User: The target is the theta subunit of DNA polymerase III, and the binder is an antibody Fv with a heavy chain (HC) and a light chain (LC).

Target sequence: MTQNLANWPQEEKDKVNVDLAAAGVAFKERYNMPVIAEMVEREQPEALRDWFRQRLTQYRQASLSLSRLPYEPKLK

Starting Fv: VH: QVQLVQSGAEVKKTGSSVKVSCKASGYSFITDNIHWVRQAPGQALEWMGHFLLVFGAIKYNDKFKGRVTLTVDRSMSTAYMELSSLRSEDTAMYYCKTEEPLSDYWGQGTMVTVSS VL: DIVMTQSPDSLAVSLGERATINCKSSQSLFESKLNLNLLTWYQQKPGQPPKLLIYWASTRVSGVPDRFSGSGSGTDFTLTISSLQAEDVAVYYCQNILSVPHTFGQGTKVEIK

Where is the site?

Expert: It spans helical stretches of the target around Asp19 to Phe27 and Trp51 to Ser65, plus the loop at Leu66. Antibody numbering here is sequential along each chain. All structures and binding outcomes are computer predictions, not measurements.

User: LC Leu36, in CDR-L1, grazes target Thr57. Would the binder bind better or worse after Leu36 to Lys?

Expert: Worse, the prediction suggests, so the starting design remains the current lead. The mutant has no reliable pose. A charge may be unwelcome at this edge of the interface.

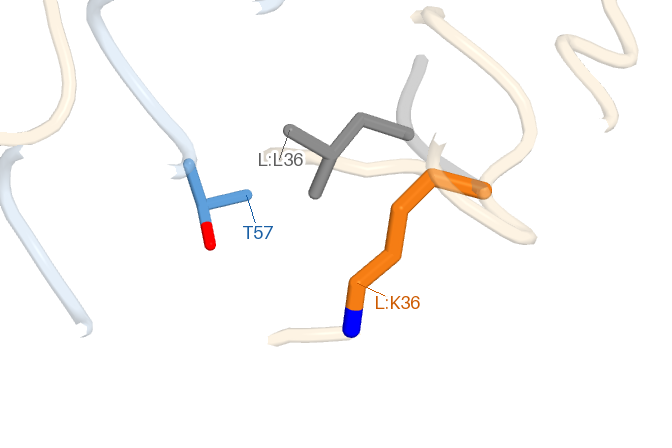
LC Leu36 to Lys near target Thr57, with the old side chain gray, the new one orange and target residues blue. In every panel, a dashed line is a polar contact in that particular model; the discussion ignores those that don't recur across predictions.

User: HC Ile58, in CDR-H2, has no steady target contact. Estimate whether Ile58 to Leu improves, impairs, or maintains binding.

Expert: It likely impairs predicted binding. No dependable pose emerges, and the contacts don't explain why.

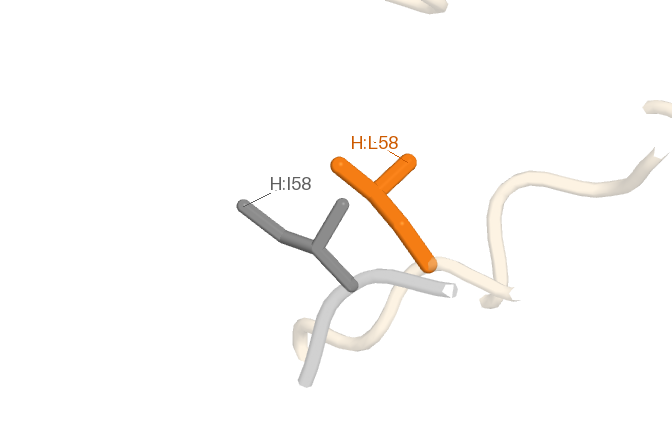
HC Ile58 to Leu, with no target residue close enough to draw.

User: LC Ser62, in CDR-L2, also sits clear of the target. Is the Ser62 to Met mutant predicted to bind more strongly?

Expert: No, it is predicted to bind more weakly. Its placement is uncertain, and there is no lost Ser62 contact to blame.

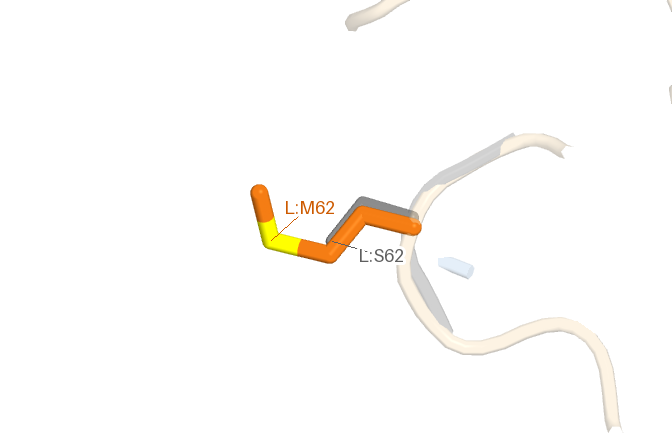
LC Ser62 to Met laid onto the earlier pose, with no target residue in range.

User: LC Lys33, in CDR-L1, makes no lasting contact. Is binding better or worse after Lys33 to Trp?

Expert: Better, in the model, and this becomes the current lead. Trp33 packs against target Glu29, Arg60 and Leu64, and the pose shifts. HC His50 gains a hydrogen bond to target Ser65, HC Phe55 trades target Arg30 for Tyr59, and HC Leu102 reaches target Arg55, while LC Ile97 loosens from target Gln61. The broad indole probably helps by covering the leucine and the aliphatic stems of the charged residues.

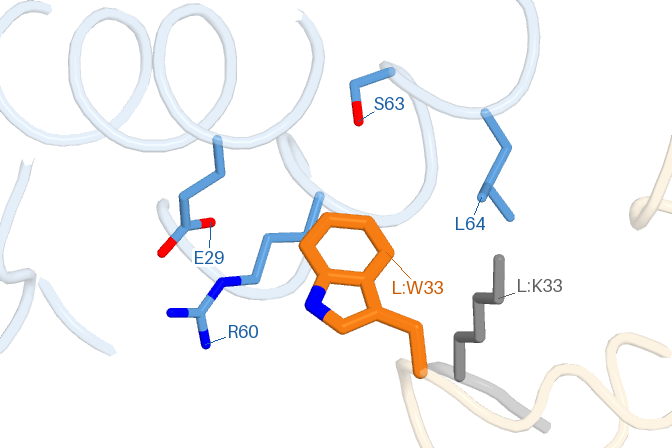
LC Lys33 to Trp with target Glu29, Arg60, Ser63 and Leu64.

User: HC Leu102, in CDR-H3, packs on target Trp51, Arg55 and Gln58, and its backbone hydrogen-bonds to Gln58. Estimate the effect of Leu102 to Asp.

Expert: It likely impairs binding severely, and the model cannot settle on a pose. Despite the nearby arginine, a carboxylate is probably a poor replacement for a nonpolar group against target Trp51.

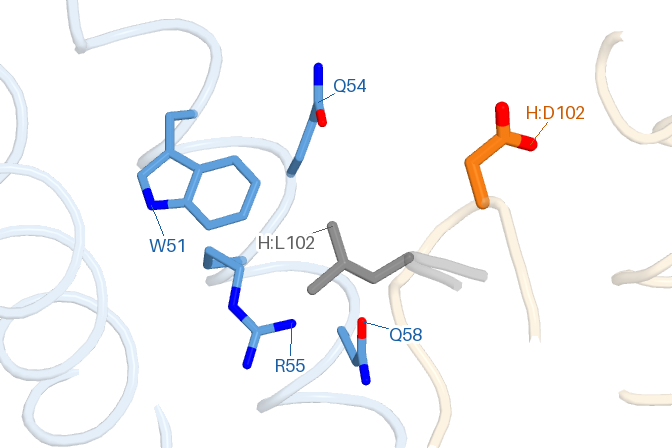
HC Leu102 to Asp on the earlier pose, with target Trp51, Gln54, Arg55 and Gln58.

User: HC Phe55, in CDR-H2, touches target Ala23, Phe27, Tyr59, Ala62, Ser63 and Leu66. Is the Phe55 to Ser mutant predicted to bind more strongly?

Expert: No, it appears far weaker, with no trustworthy pose. The ring fills a largely hydrophobic hollow between the target's helices, which a small polar serine would presumably leave empty.

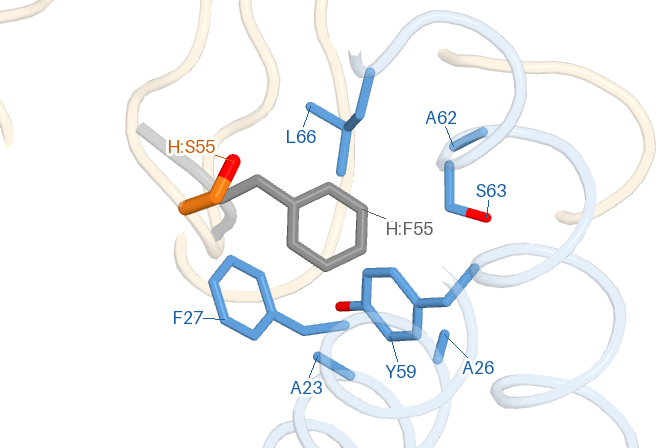
HC Phe55 to Ser on the earlier pose, with target Ala23, Phe27, Tyr59, Leu66 and their neighbors.

User: LC Ile97, in CDR-L3, now just brushes target Gln61. Would binding be better or worse after Ile97 to Ser?

Expert: Neither, it is expected to be similar, and the current lead keeps Ile. Serine brushes the same glutamine, suggesting that the larger side chain contributes little.

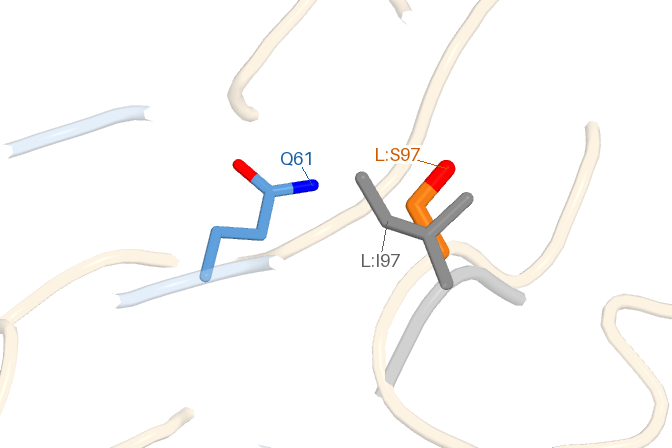
LC Ile97 to Ser beside target Gln61.

User: LC Leu38, in CDR-L1, rests against target Gln61. Does Leu38 to Phe improve, impair, or maintain binding?

Expert: It is predicted to impair it greatly. No convincing pose is found. Both residues are hydrophobic, so the likelier problem is shape, with too little room for a rigid ring.

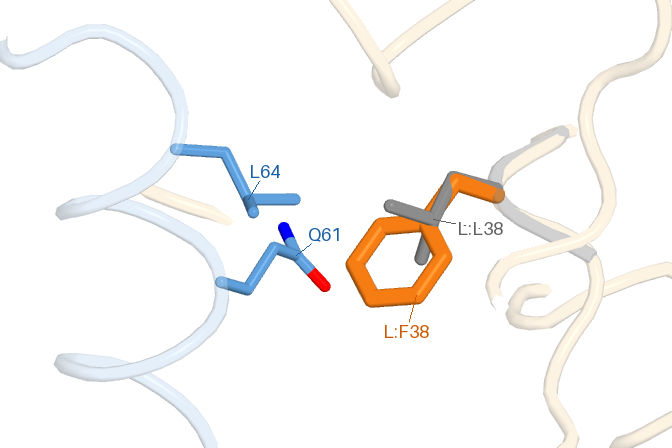
LC Leu38 to Phe on the earlier pose, with target Gln61 and Leu64.

User: LC Trp33 lies against target Glu29, Arg60 and Leu64. Is the Trp33 to Asn mutant predicted to bind more strongly?

Expert: No, it appears weaker, so Trp stays. The pose becomes uncertain. Asparagine, like the original lysine, lacks the wide, flat face that this patch seems to reward.

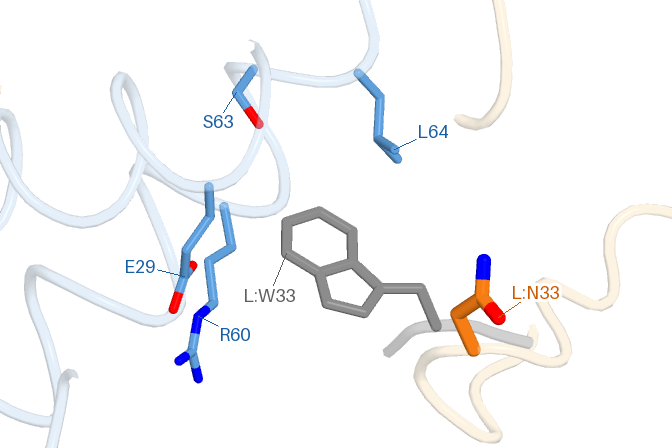
LC Trp33 to Asn on the earlier pose, with target Glu29, Arg60, Ser63 and Leu64.

User: Back at HC Leu102, which contacts target Trp51, Arg55 and Gln58, would binding be better or worse after Leu102 to His?

Expert: Much worse, by prediction, with no reliable placement. Histidine is usually uncharged, so negative charge may not be the whole problem with Asp. Polarity or shape could account for both.

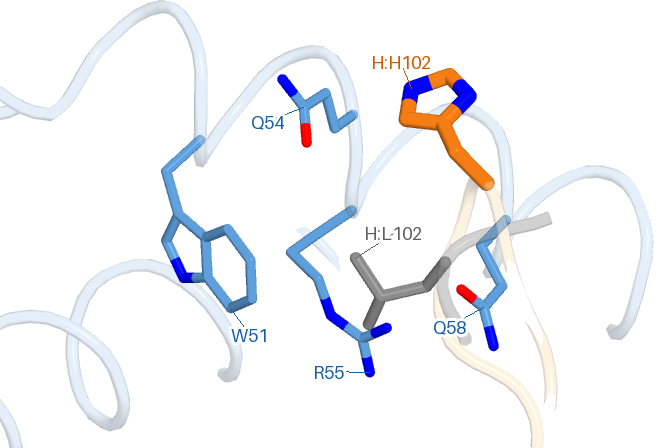
HC Leu102 to His on the earlier pose, with target Trp51, Gln54, Arg55 and Gln58.

User: HC Leu52, in CDR-H2, packs against target Leu66. Estimate what Leu52 to Asp does to binding.

Expert: It likely impairs it sharply, and the model finds no firm pose. The mutation replaces a leucine-to-leucine contact with a charge that is probably costly to bury.

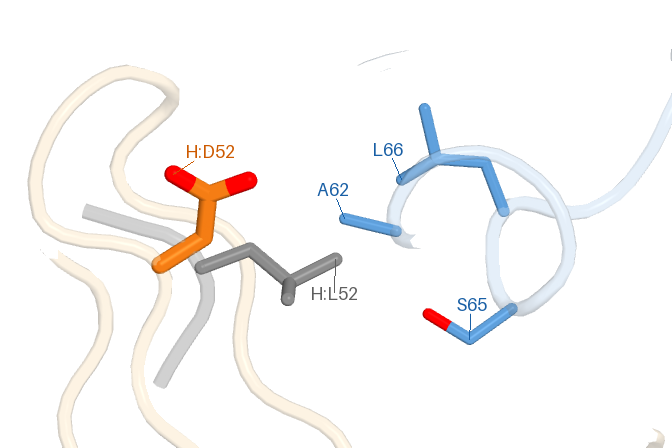
HC Leu52 to Asp on the earlier pose, with target Ala62, Ser65 and Leu66.

User: HC Glu100, in CDR-H3, only skims target Gln58 and Gln61 in the current lead. Is the Glu100 to Asp mutant predicted to bind more strongly?

Expert: No, it appears comparable and is not kept. Asp100 forms a salt bridge with target Arg55, and LC Ile97 packs on target Gln61 again, but HC Leu102 loses its packing on target Arg55 and Gln58. The gains and losses may cancel.

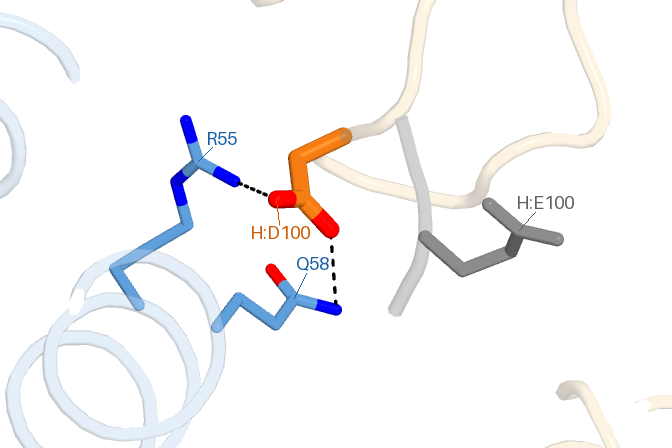
HC Glu100 to Asp in the new pose, with target Arg55 and Gln58.

User: HC Leu102 still sits against target Trp51, Arg55 and Gln58 in the current lead. Better or worse after Leu102 to Glu?

Expert: Far worse, the model suggests, again without a credible pose. A longer acid does not rescue the position. All three replacements are polar, which points to a need for nonpolar packing in this version of the loop.

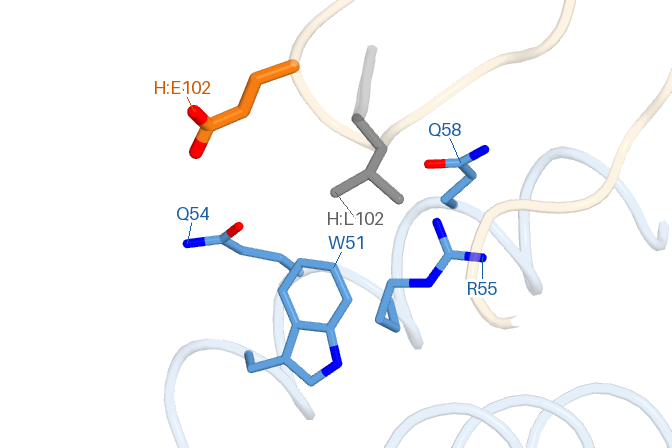
HC Leu102 to Glu on the earlier pose, with target Trp51, Gln54, Arg55 and Gln58.

User: HC Val54, in CDR-H2, packs on target Ala23 and Tyr59. Estimate whether Val54 to Pro improves, impairs, or maintains binding.

Expert: Predicted binding drops steeply, and the pose is unresolved. Proline restricts the backbone and removes an amide hydrogen, so it may distort the turn that presents both this residue and HC Phe55.

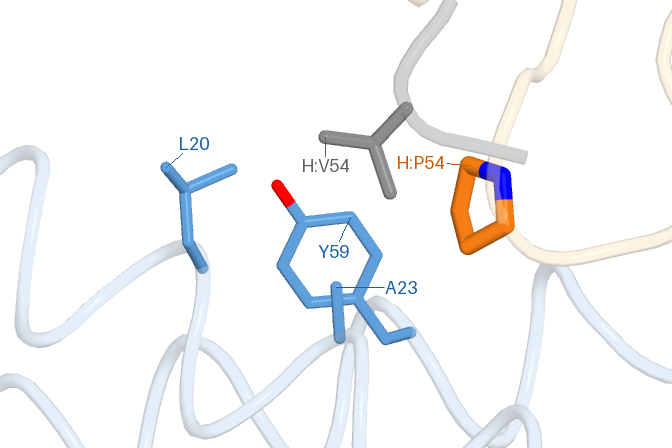
HC Val54 to Pro on the earlier pose, with target Leu20, Ala23 and Tyr59.

User: HC Glu100 has only its glancing contacts with target Gln58 and Gln61. Is the Glu100 to Leu mutant predicted to bind more strongly?

Expert: Yes, it appears to bind much more strongly and becomes the current lead. Leu100 itself only grazes target Arg55 and Gln58. Around it, HC Pro101 gains packing on target Trp51 and Arg55, and HC Ser28 on target Trp8, while HC Leu102 lets go of target Arg55 and Gln58. Since Glu and Asp fare alike, replacing the acid with a nonpolar group may let CDR-H3 settle more favorably against the helix.

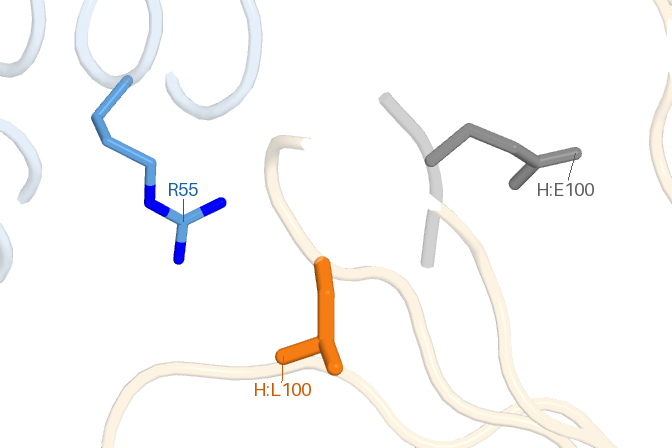
HC Glu100 to Leu in the new pose, with target Arg55.

User: In this lead, LC Ile97 packs on target Gln61. Would binding be better or worse after Ile97 to Phe?

Expert: Neither, the prediction is about the same, so Ile remains. The ring makes only slight contact with that glutamine. With Ser also tolerated earlier, size seems to matter little here.

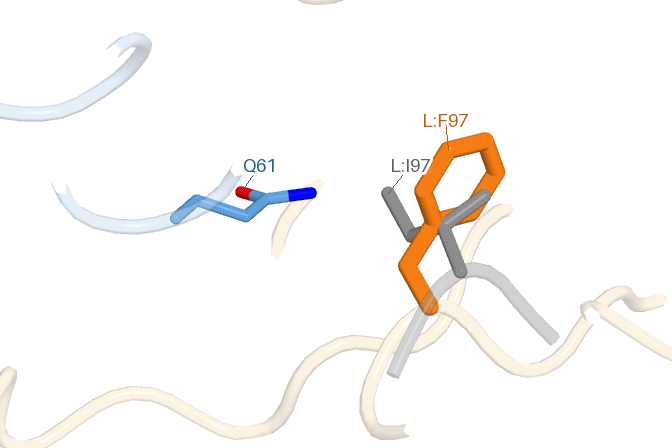
LC Ile97 to Phe beside target Gln61.

User: LC Leu38 still leans on target Gln61. Estimate the effect of Leu38 to Tyr.

Expert: It likely impairs binding badly, according to the model. Tyr38 touches target Gln61 and Leu64, and HC Pro101 adds target Gln58, but LC Leu34 loses target Gln61 and HC Thr31 loses target Leu20. As with Phe, the ring may be too bulky, reaching further at the expense of the overall fit.

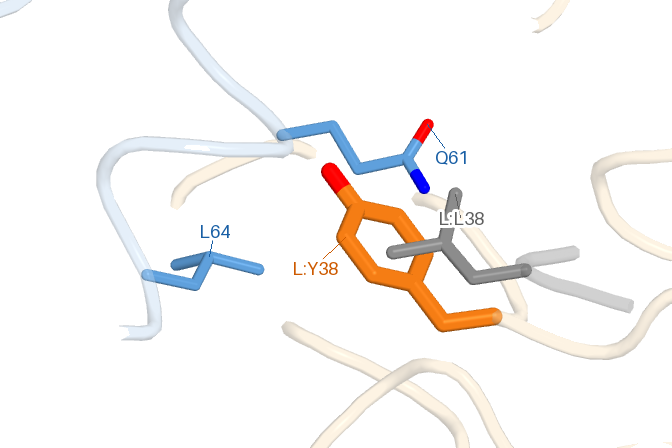
LC Leu38 to Tyr with target Gln61 and Leu64.

User: HC Asp32, in CDR-H1, has no consistent target contact. Is the Asp32 to Leu mutant predicted to bind more strongly?

Expert: Yes, it appears stronger and becomes the current lead. Leu32 makes no steady contact either, but HC Tyr27 now packs on and hydrogen-bonds to target Asp19. HC Ser28 moves from target Trp8 to Val16, and HC Phe55 loses target Ala62. The benefit is probably indirect, perhaps from reshaping CDR-H1 or removing an acid from the loop facing target Asp19.

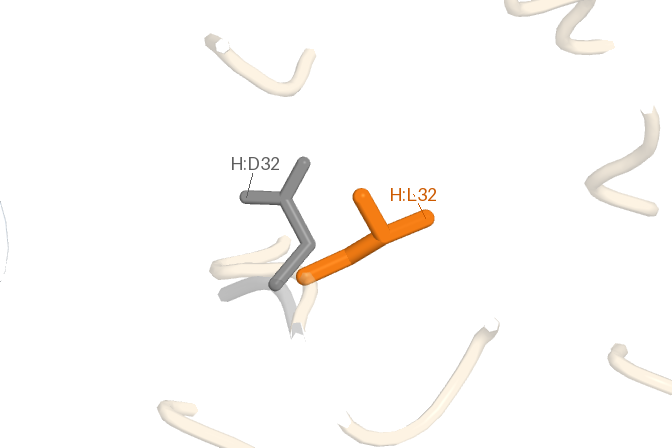
HC Asp32 to Leu, with no target residue near enough to draw.

User: Which design comes out best overall?

Expert: The one combining LC Lys33 to Trp, HC Glu100 to Leu and HC Asp32 to Leu. It is predicted to bind far better than the start, with a confidently modelled interface.

Final Fv: VH: QVQLVQSGAEVKKTGSSVKVSCKASGYSFITLNIHWVRQAPGQALEWMGHFLLVFGAIKYNDKFKGRVTLTVDRSMSTAYMELSSLRSEDTAMYYCKTELPLSDYWGQGTMVTVSS VL: DIVMTQSPDSLAVSLGERATINCKSSQSLFESWLNLNLLTWYQQKPGQPPKLLIYWASTRVSGVPDRFSGSGSGTDFTLTISSLQAEDVAVYYCQNILSVPHTFGQGTKVEIK

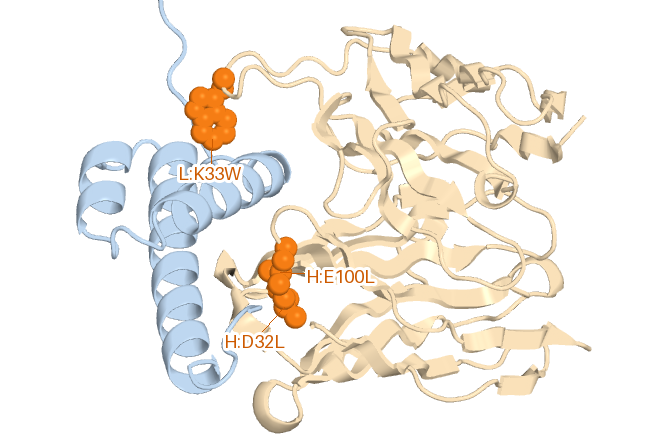
The final complex, with the target pale blue, the binder pale orange and the changed side chains as orange spheres.

User: What does this target want from a binder?

Expert: The predictions favor hydrophobic side chains of the right shape. In CDR-H2, that means Phe55 in the hollow lined by target Ala23, Phe27, Tyr59 and Leu66, supported by nonpolar Leu52 and Val54. In CDR-H3, they favor Leu100 and Pro101 against target Trp51 and Arg55. Leu is also the safest choice at HC 102, although it is no longer a main contact in the final pose.

In CDR-L1, they favor a broad aromatic at position 33, over target Glu29, Arg60 and Leu64, and a leucine-sized residue at 38, against target Gln61. Leu is preferred to Asp at HC 32, apparently indirectly, while LC 97 is permissive. Modelled hydrogen bonds complete the interface, including HC Tyr27 and Thr31 to target Asp19, HC His50 to target Ser65, and LC Trp56 to target Gln61.

The predictions argue against polar replacements at HC 52, 55 and 102, proline at HC 54, aromatic rings at LC 38 and lysine at LC 36. An acid at HC 100 is less favored than leucine, even when it pairs with target Arg55. Residues away from the target also need care, since mutations at HC 58 and LC 62 both weaken predicted binding.